Client: How does a binder grip a surface where positive charges sit among greasy patches, given that burying a charge without a partner is costly? That is the problem posed by this site on a GrpB family protein from Bacillales.

The target sequence is: MYDPNWVELREYTPSWVEEFNKEKMVICDALGYTALNIHHVGSTSIPCLASKPIIDIIVGIQDINKFKVEDINKLESVDYVFRGNAGVPGRLFFRKGLPRAKFHLSVATLEGAYWNKQIIFRDYLRTHPNDAKEYQDLKVKLAHQYVNDRATYTNLKDPLIKSILEKAYLWRPPLSEK

The starting minibinder is: QKYSDDDLLEMKKMFLKIAKQYGKYEFDDDDGVIDFILDFLETYDDLDFEDFDYDLHDYFEDDFFF

The two are predicted to dock like this:
């Protein structure tokens, strides 16, 4: 029986890249030319990083304010469920899979603030193994301490995530955003 | 009517419980919460109650800033 409060952390597996690549093709076929770029993001996109087994995907489009109902319908035709911005301005959020999502899909303006944040977080951790190890060690510790308290697990990660983002922006400052 | 009043009350209780766990919401009134839940549910054709709290955890988990 699935328990939404249960913290599930899996060791990194290269199969996550294969799952992303297959789903990328599904999204490309559904959205056509609207999808300007598609990236694997989040913890499953960072080699050797333990993660919840949810594949995070970001799609870049020309202007998020012009993403049409027809485009939403195209994603829904391939089993995504639309969740608005899910409390994060500047993106549209979709999930796929039941009861536990297999894919989280964000749609954002290409090279906009949300897109840049997701890309820089991934790229920083891919190239800074000491920071990636610190993040993994924290996740493993918190998953043991809060195995049935997903909210506390998530909240206690936030300060380190913010610290990593600050370092990432100093490492590669964005030139402009739109 | 897709959801009974009792179902909506249980969903409201679950929403407020989960939001408080994440420490990310201050709620001004119950009518605003119900309106949000109804909008949230209209993006599902076949929502199971078991999926509602998982979906809320995904919603609050990823970033809840306002």
């Amino acid at each position: 029986m699935y328990d939404p409060n249960w913290v599930e952390l899996r060791e990194y597996t290269p199969s996550w890249v294969e799952e992303f690549n297959k789903e990328k093709m599904v999204i490309c076929d559904a959205l056509g030319y609207t999808a300007l770029n598609i990236h694997h993001v989040g913890s499953t996109s960072i080699p050797c990083l333990a993660s919840k087994p949810i594949i995070d995907i970001i799609v870049g489009i020309q202007d998020i304010n012009k993403f049409k109902v027809e485009d939403i319908n195209k994603l829904e035709s391939v089993d995504y469920v639309f969740r608005g911005n899910a409390g994060v301005p500047g993106r549209l959020f979709f999930r796929k899979g039941l009861p536990r999502a297999k894919f989280h899909l964000s749609v954002a303006t290409l090279e906009g603030a949300y897109w840049n944040k997701q890309i820089i977080f991934r790229d920083y951790l891919r190239t800074h193994p000491n920071d990636a190890k610190e993040y993994q060690d924290l996740k493993v510790k918190l998953a043991h301490q809060y195995v049935n308290d997903r909210a506390t697990y998530t909240n206690l990660k936030d300060p380190l995530i913010k610290s990593i983002l600050e370092k990432a922006y100093l490492w590669r400052p964005p030139l402009s955003e739109k | 009517q897709k959801y009974s009043d009792d179902d909506l009350l249980e969903m409201k209780k679950m929403f407020l419980k989960i939001a408080k766990q994440y420490g990310k919401y201050e709620f001004d009134d119950d009518d605003g919460v119900i309106d949000f839940i109804l909008d949230f549910l209209e993006t599902y054709d076949d929502l199971d109650f078991e999926d509602f709290d998982y979906d809320l955890h995904d919603y609050f988990e990823d970033d809840f800033f306002f």

Consultant: Every structure and binding effect here is computed, however plausible, and none is measured. Each candidate mutates the binder and is compared with the parent, the best design so far.

Client: Do phenylalanine 64 to asparagine and phenylalanine 65 to histidine give better affinity?

Consultant: No, predicted affinity is about equal, so the parent stays. Neither phenylalanine has a steady contact, whereas the replacements hydrogen-bond to target Asp158 and His104. The pose shifts and loses packing elsewhere, perhaps cancelling the gain.

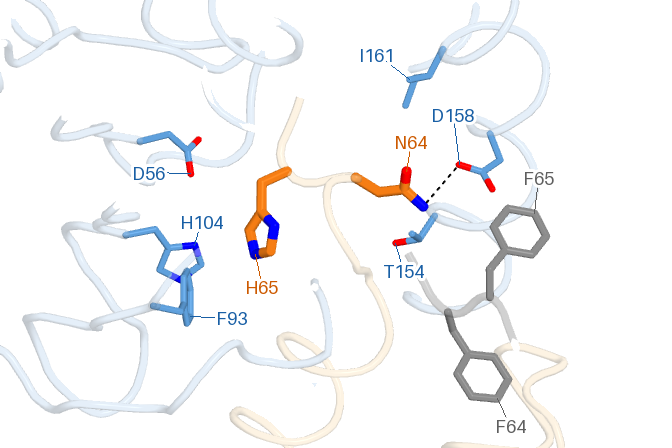
Phenylalanine 64 to asparagine and phenylalanine 65 to histidine near target Asp158 and His104, with the old binder overlaid on the new pose, old side chains gray, new ones orange and target residues blue. In every panel, a dashed line is a polar contact in that particular model; the description keeps to bonds found in a majority of the models.

Client: Do glycine 32 to glutamate and phenylalanine 40 to valine compromise recognition?

Consultant: No, predicted recognition improves, and both carry forward. Position 32 makes no steady contact either way. Valine gives up phenylalanine's packing and backbone hydrogen bond with target Arg83, while new packing appears on target Val81, Leu98 and Pro4. The binder may seat better, but neither mutation is isolated.

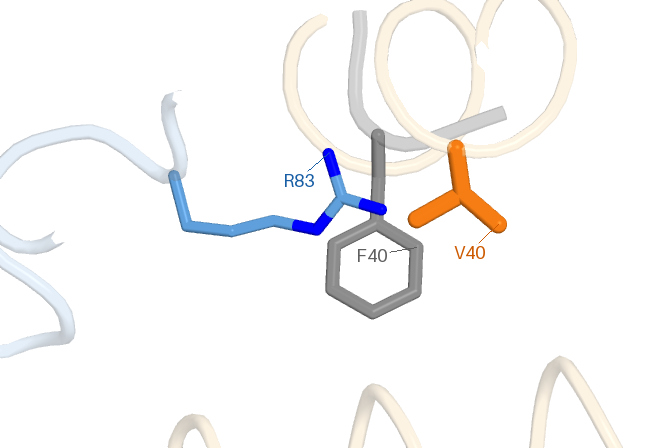
Phenylalanine 40 to valine beside target Arg83, with the old binder overlaid on the new pose.

Client: With aspartate 55 to glutamate and phenylalanine 65 to aspartate, is binding expected to hold, rise or fall?

Consultant: It likely holds, and neither is kept. Either acid at 55 pairs with target Arg83 and Arg95. Position 65 trades packing on target Gln118 for salt bridges to Lys52 and Lys157, with no apparent net benefit.

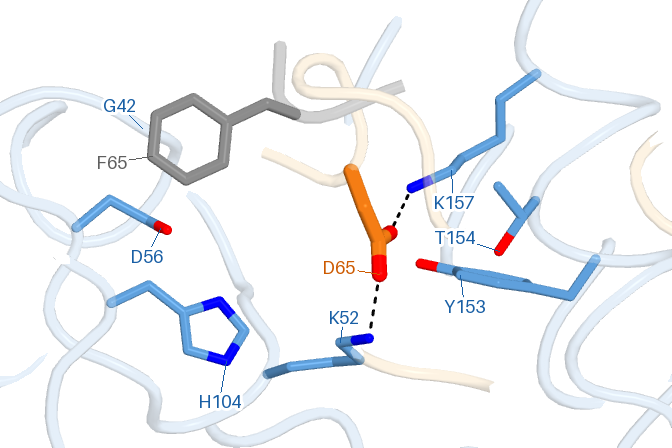
Phenylalanine 65 to aspartate near target Lys52 and Lys157.

Client: Do glutamate 50 to aspartate and aspartate 62 to serine damage the interface?

Consultant: No, they likely benefit binding and join the parent. Position 50 still rests on target Pro4. Where aspartate only grazes target Arg91, serine hydrogen-bonds to it and packs on Phe93. A small, neutral side chain may fit better beside that ring, though both mutations arrive together.

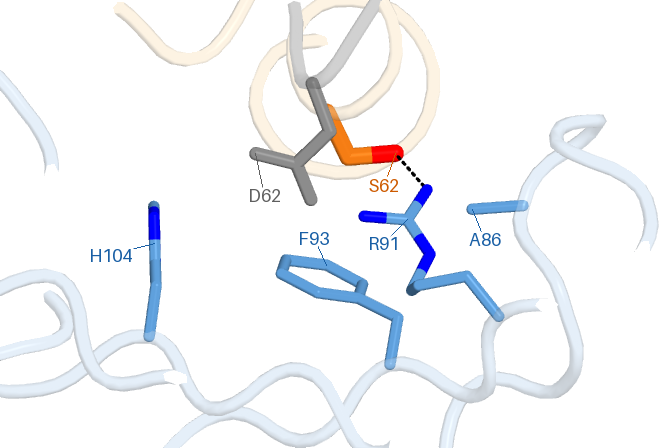
Aspartate 62 to serine near target Arg91 and Phe93.

Client: What's the binding outcome of aspartate 55 to asparagine with phenylalanine 65 to tryptophan?

Consultant: A large predicted reduction, so both are dropped. No reliable pose emerges. Asparagine lacks the charge that pairs with target Arg83 and Arg95, and tryptophan might crowd target Phe93 and His104, where phenylalanine sits. Either could be responsible.

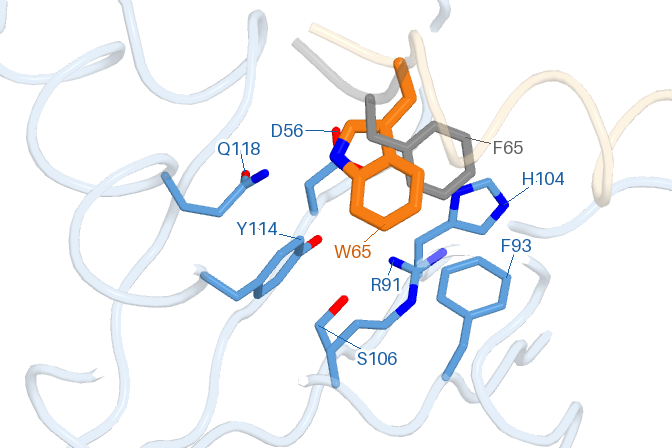
Phenylalanine 65 to tryptophan near target Phe93 and His104.

Client: Categorise tyrosine 54 to leucine, glutamate 61 to serine and phenylalanine 66 to methionine: affinity-enhancing, reducing or neutral?

Consultant: Strongly affinity-reducing in the prediction, and discarded. The model cannot place this candidate with confidence. In the parent, binder Tyr54 packs on target Pro4, Arg100 and Arg150, binder Glu61 pairs with target Lys52 and Arg150, and binder Phe66 nestles against target Phe121 and Ile161. Three apparent anchors change at once, so the blame cannot be divided.

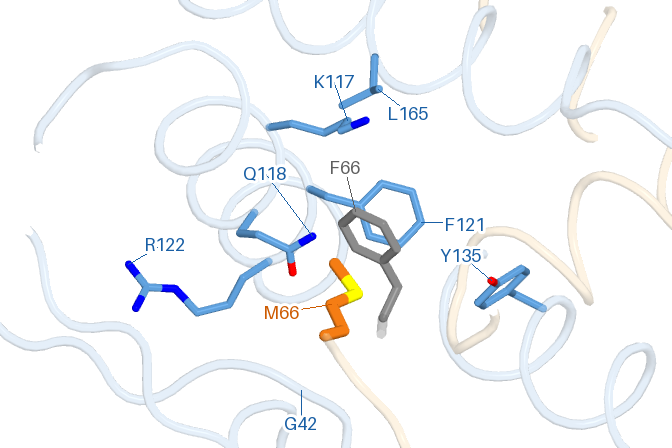
Phenylalanine 66 to methionine near target Lys117, Gln118 and Phe121.

Client: Does aspartate 55 to glutamate alone give better affinity?

Consultant: Yes, predicted affinity is better, and it is kept. Both acids bridge target Arg83 and Arg95, so the contacts do not explain the gain. The extra methylene may allow a more relaxed reach.

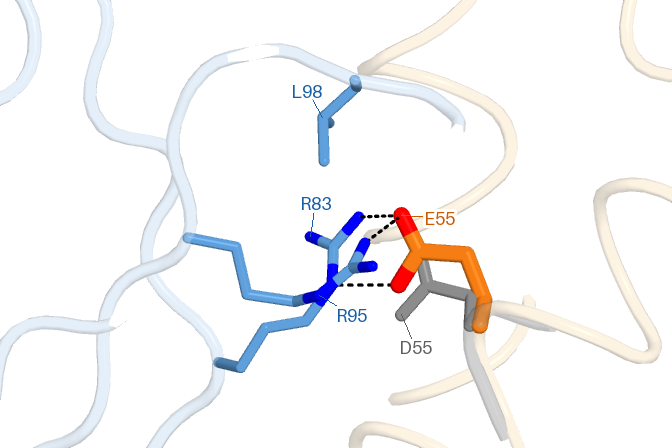
Aspartate 55 to glutamate beside target Arg83 and Arg95.

Client: Do phenylalanine 36 to methionine, glutamate 55 to aspartate and tyrosine 59 to histidine compromise recognition?

Consultant: Yes, severely in the prediction, so the parent stands. Aspartate retains both salt bridges, but position 36 loses its faint touch on target Arg83, and histidine keeps only target Ala86 where tyrosine also covers Arg83. Exposing that arginine may add to the cost of shortening the acid.

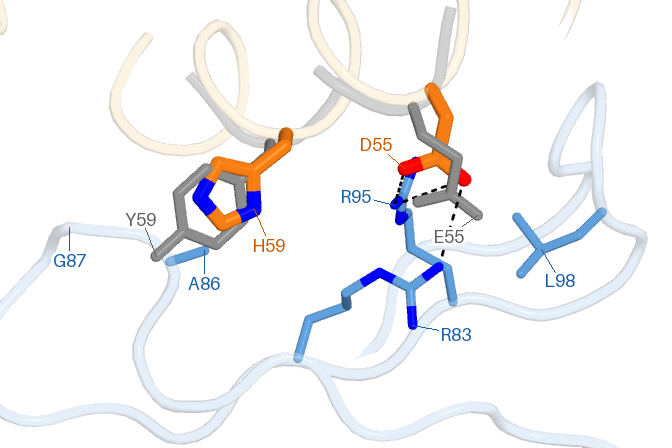
Glutamate 55 to aspartate and tyrosine 59 to histidine near target Arg83, Ala86 and Arg95.

Client: Is the variant with threonine 43 to aspartate and histidine 57 to asparagine expected to keep, gain or lose binding?

Consultant: It likely gains, and becomes the parent. Position 43 still packs on target Val81, and its hydrogen bond to Arg83 becomes a salt bridge. Asparagine preserves histidine's contacts with target Asn5 and Arg150. The new charge pair is a plausible cause, though not tested alone.

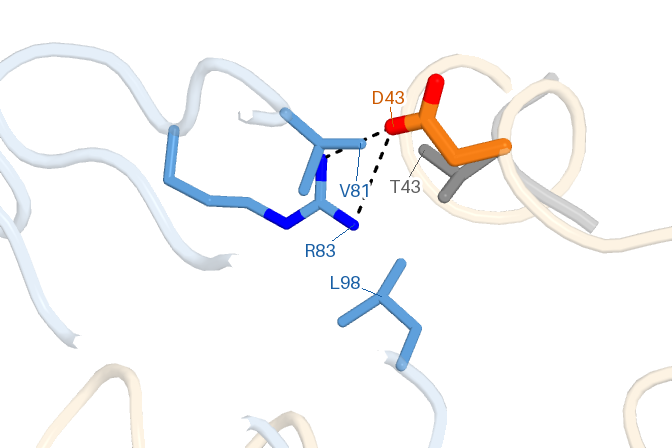
Threonine 43 to aspartate beside target Val81 and Arg83.

Client: Do valine 33 to isoleucine, aspartate 53 to glutamate and phenylalanine 65 to asparagine damage the interface?

Consultant: No, binding likely benefits, and all three are kept. Position 33 has no steady contact, and 53 keeps target Pro4 and Asn5. Position 65 exchanges packing around target Phe121 for a backbone hydrogen bond to Gln118, while binder Phe66 gains contacts with target Ser43, Tyr135 and Leu165. Perhaps one ring settles there better than two.

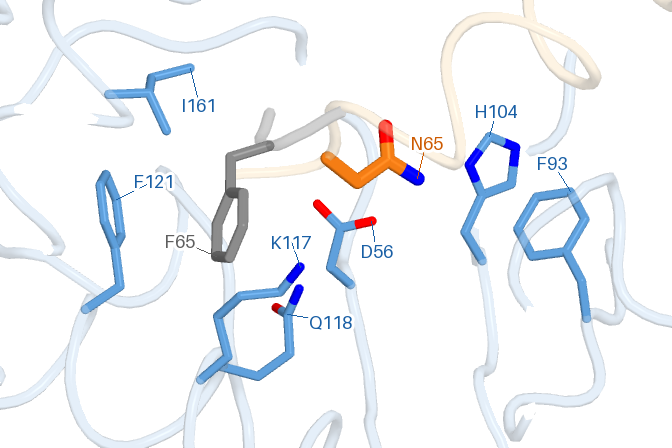
Phenylalanine 65 to asparagine near target Lys117, Gln118 and Phe121.

Client: What's the outcome of glutamate 53 to valine with phenylalanine 64 to tyrosine?

Consultant: No meaningful predicted shift, so neither is adopted. Valine keeps target Pro4 but drops the hydrogen bond to Asn5. Either ring at 64 lies on target Thr154 and Asp158, and the added hydroxyl finds no steady partner.

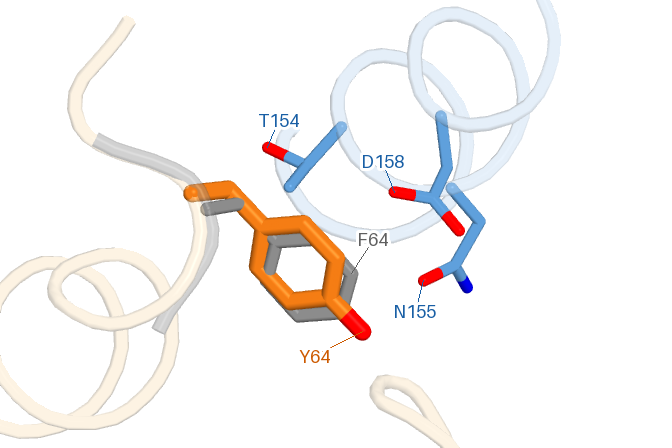
Phenylalanine 64 to tyrosine near target Thr154 and Asp158.

Client: How would you categorise glutamate 53 to tryptophan with glutamate 55 to aspartate?

Consultant: As sharply affinity-reducing in the model, and both are rejected. Tryptophan keeps target Pro4 and Asn5, but the shorter acid loses target Arg83, and binder Asp58 stops packing on target Arg95 and His104. This again suggests that length matters at 55, although tryptophan's bulk may contribute.

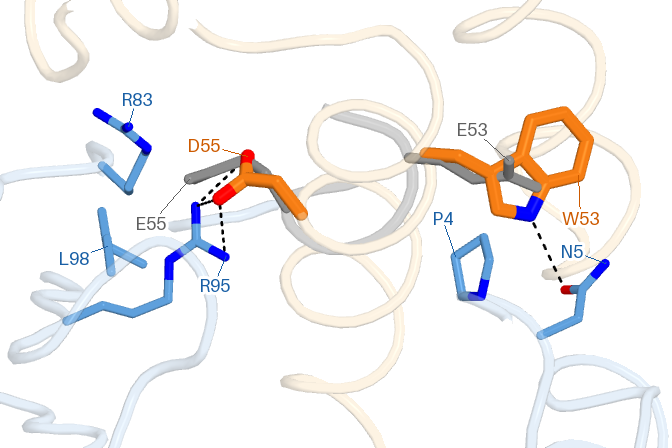
Glutamate 53 to tryptophan and glutamate 55 to aspartate near target Pro4, Asn5, Arg83 and Arg95.

Client: Do lysine 24 to valine and aspartate 63 to alanine give better affinity?

Consultant: No, expected affinity is about equal, and the parent is unchanged. Position 24 has no steady contact. Aspartate packs on target Val88 without a salt bridge and alanine merely brushes it, so that charge seems dispensable.

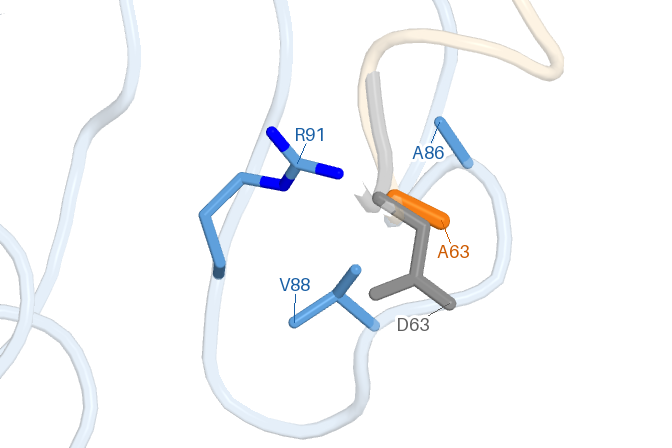
Aspartate 63 to alanine near target Ala86, Val88 and Arg91.

Client: Do alanine 19 to serine, tyrosine 44 to aspartate and aspartate 63 to alanine compromise recognition?

Consultant: No, predicted recognition is unaffected, and none is retained. Position 19 stays out of contact, alanine loosens the touch on target Val88, and position 44 loses most of its packing on target Leu98 and Pro99. New contacts with target Gly87 and Arg83 may compensate.

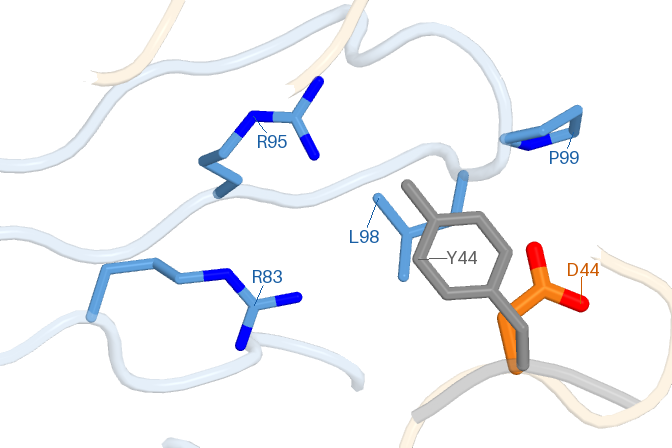
Tyrosine 44 to aspartate near target Leu98 and Pro99.

Client: Is tyrosine 44 to aspartate alone expected to keep, gain or lose binding?

Consultant: It likely loses binding, so tyrosine stays. The ring covers target Leu98 and Pro99, whereas aspartate hardly reaches Pro99. A short, charged group seems ill suited to this greasy patch, and its companions in the previous candidate may mask that cost.

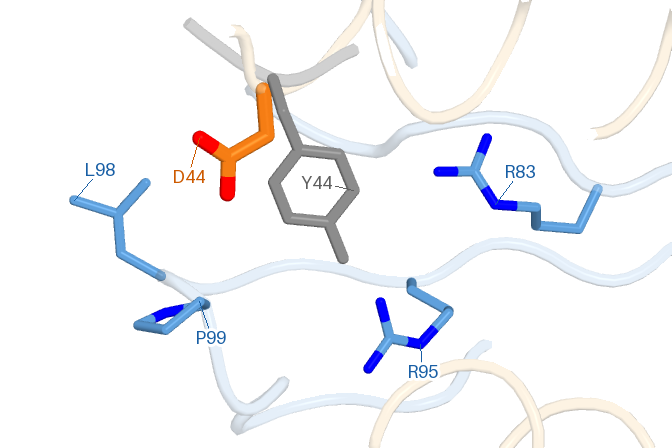
Tyrosine 44 to aspartate beside target Leu98 and Pro99.

Client: Do glutamate 26 to proline and aspartate 63 to alanine damage the interface?

Consultant: No, they likely benefit binding, and both are kept. Proline grazes target Gly87 where glutamate has no steady contact, alanine again only brushes target Val88, and binder Asn65 gains a hydrogen bond to target Lys117. Since both earlier candidates with this alanine are neutral, proline may help by stiffening its loop, but that is an inference.

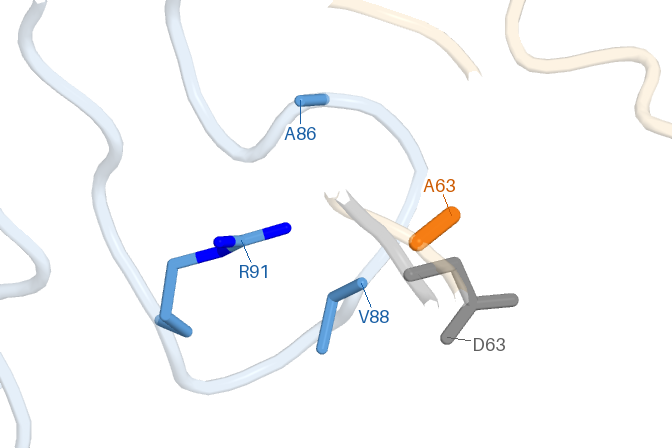
Aspartate 63 to alanine beside target Ala86, Val88 and Arg91.

Client: Which design is best overall?

Consultant: That last candidate, which has a confidently modelled interface and is predicted to bind far better than the start.

Its sequence is: QKYSDDDLLEMKKMFLKIAKQYGKYPFDDDDEIIDFILDVLEDYDDLDFDDFEYELNDYFESAFNF

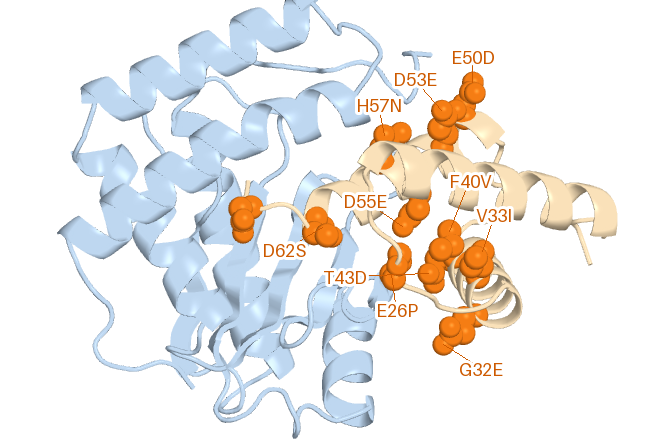
The final complex, with the target pale blue, the binder pale orange and side chains that differ from the start as orange spheres.

Client: What does this target want from a binder?

Consultant: The predictions favor acids facing its basic centre: binder Asp43 and Glu55 at target Arg83, with Glu55 also reaching Arg95, and binder Asp58 and Glu61 at target Lys52 and Arg150. Around these they favor rings, with binder Tyr44 on target Leu98 and Pro99, Tyr54 on target Pro4, Tyr59 on target Arg83, and Phe66 against target Phe121. Small polar residues suit binder positions 62 and 65. Several of these preferences rest on combined mutations. The predictions argue against shortening or neutralising the acid at 55, putting aspartate at 44, or removing several anchors together.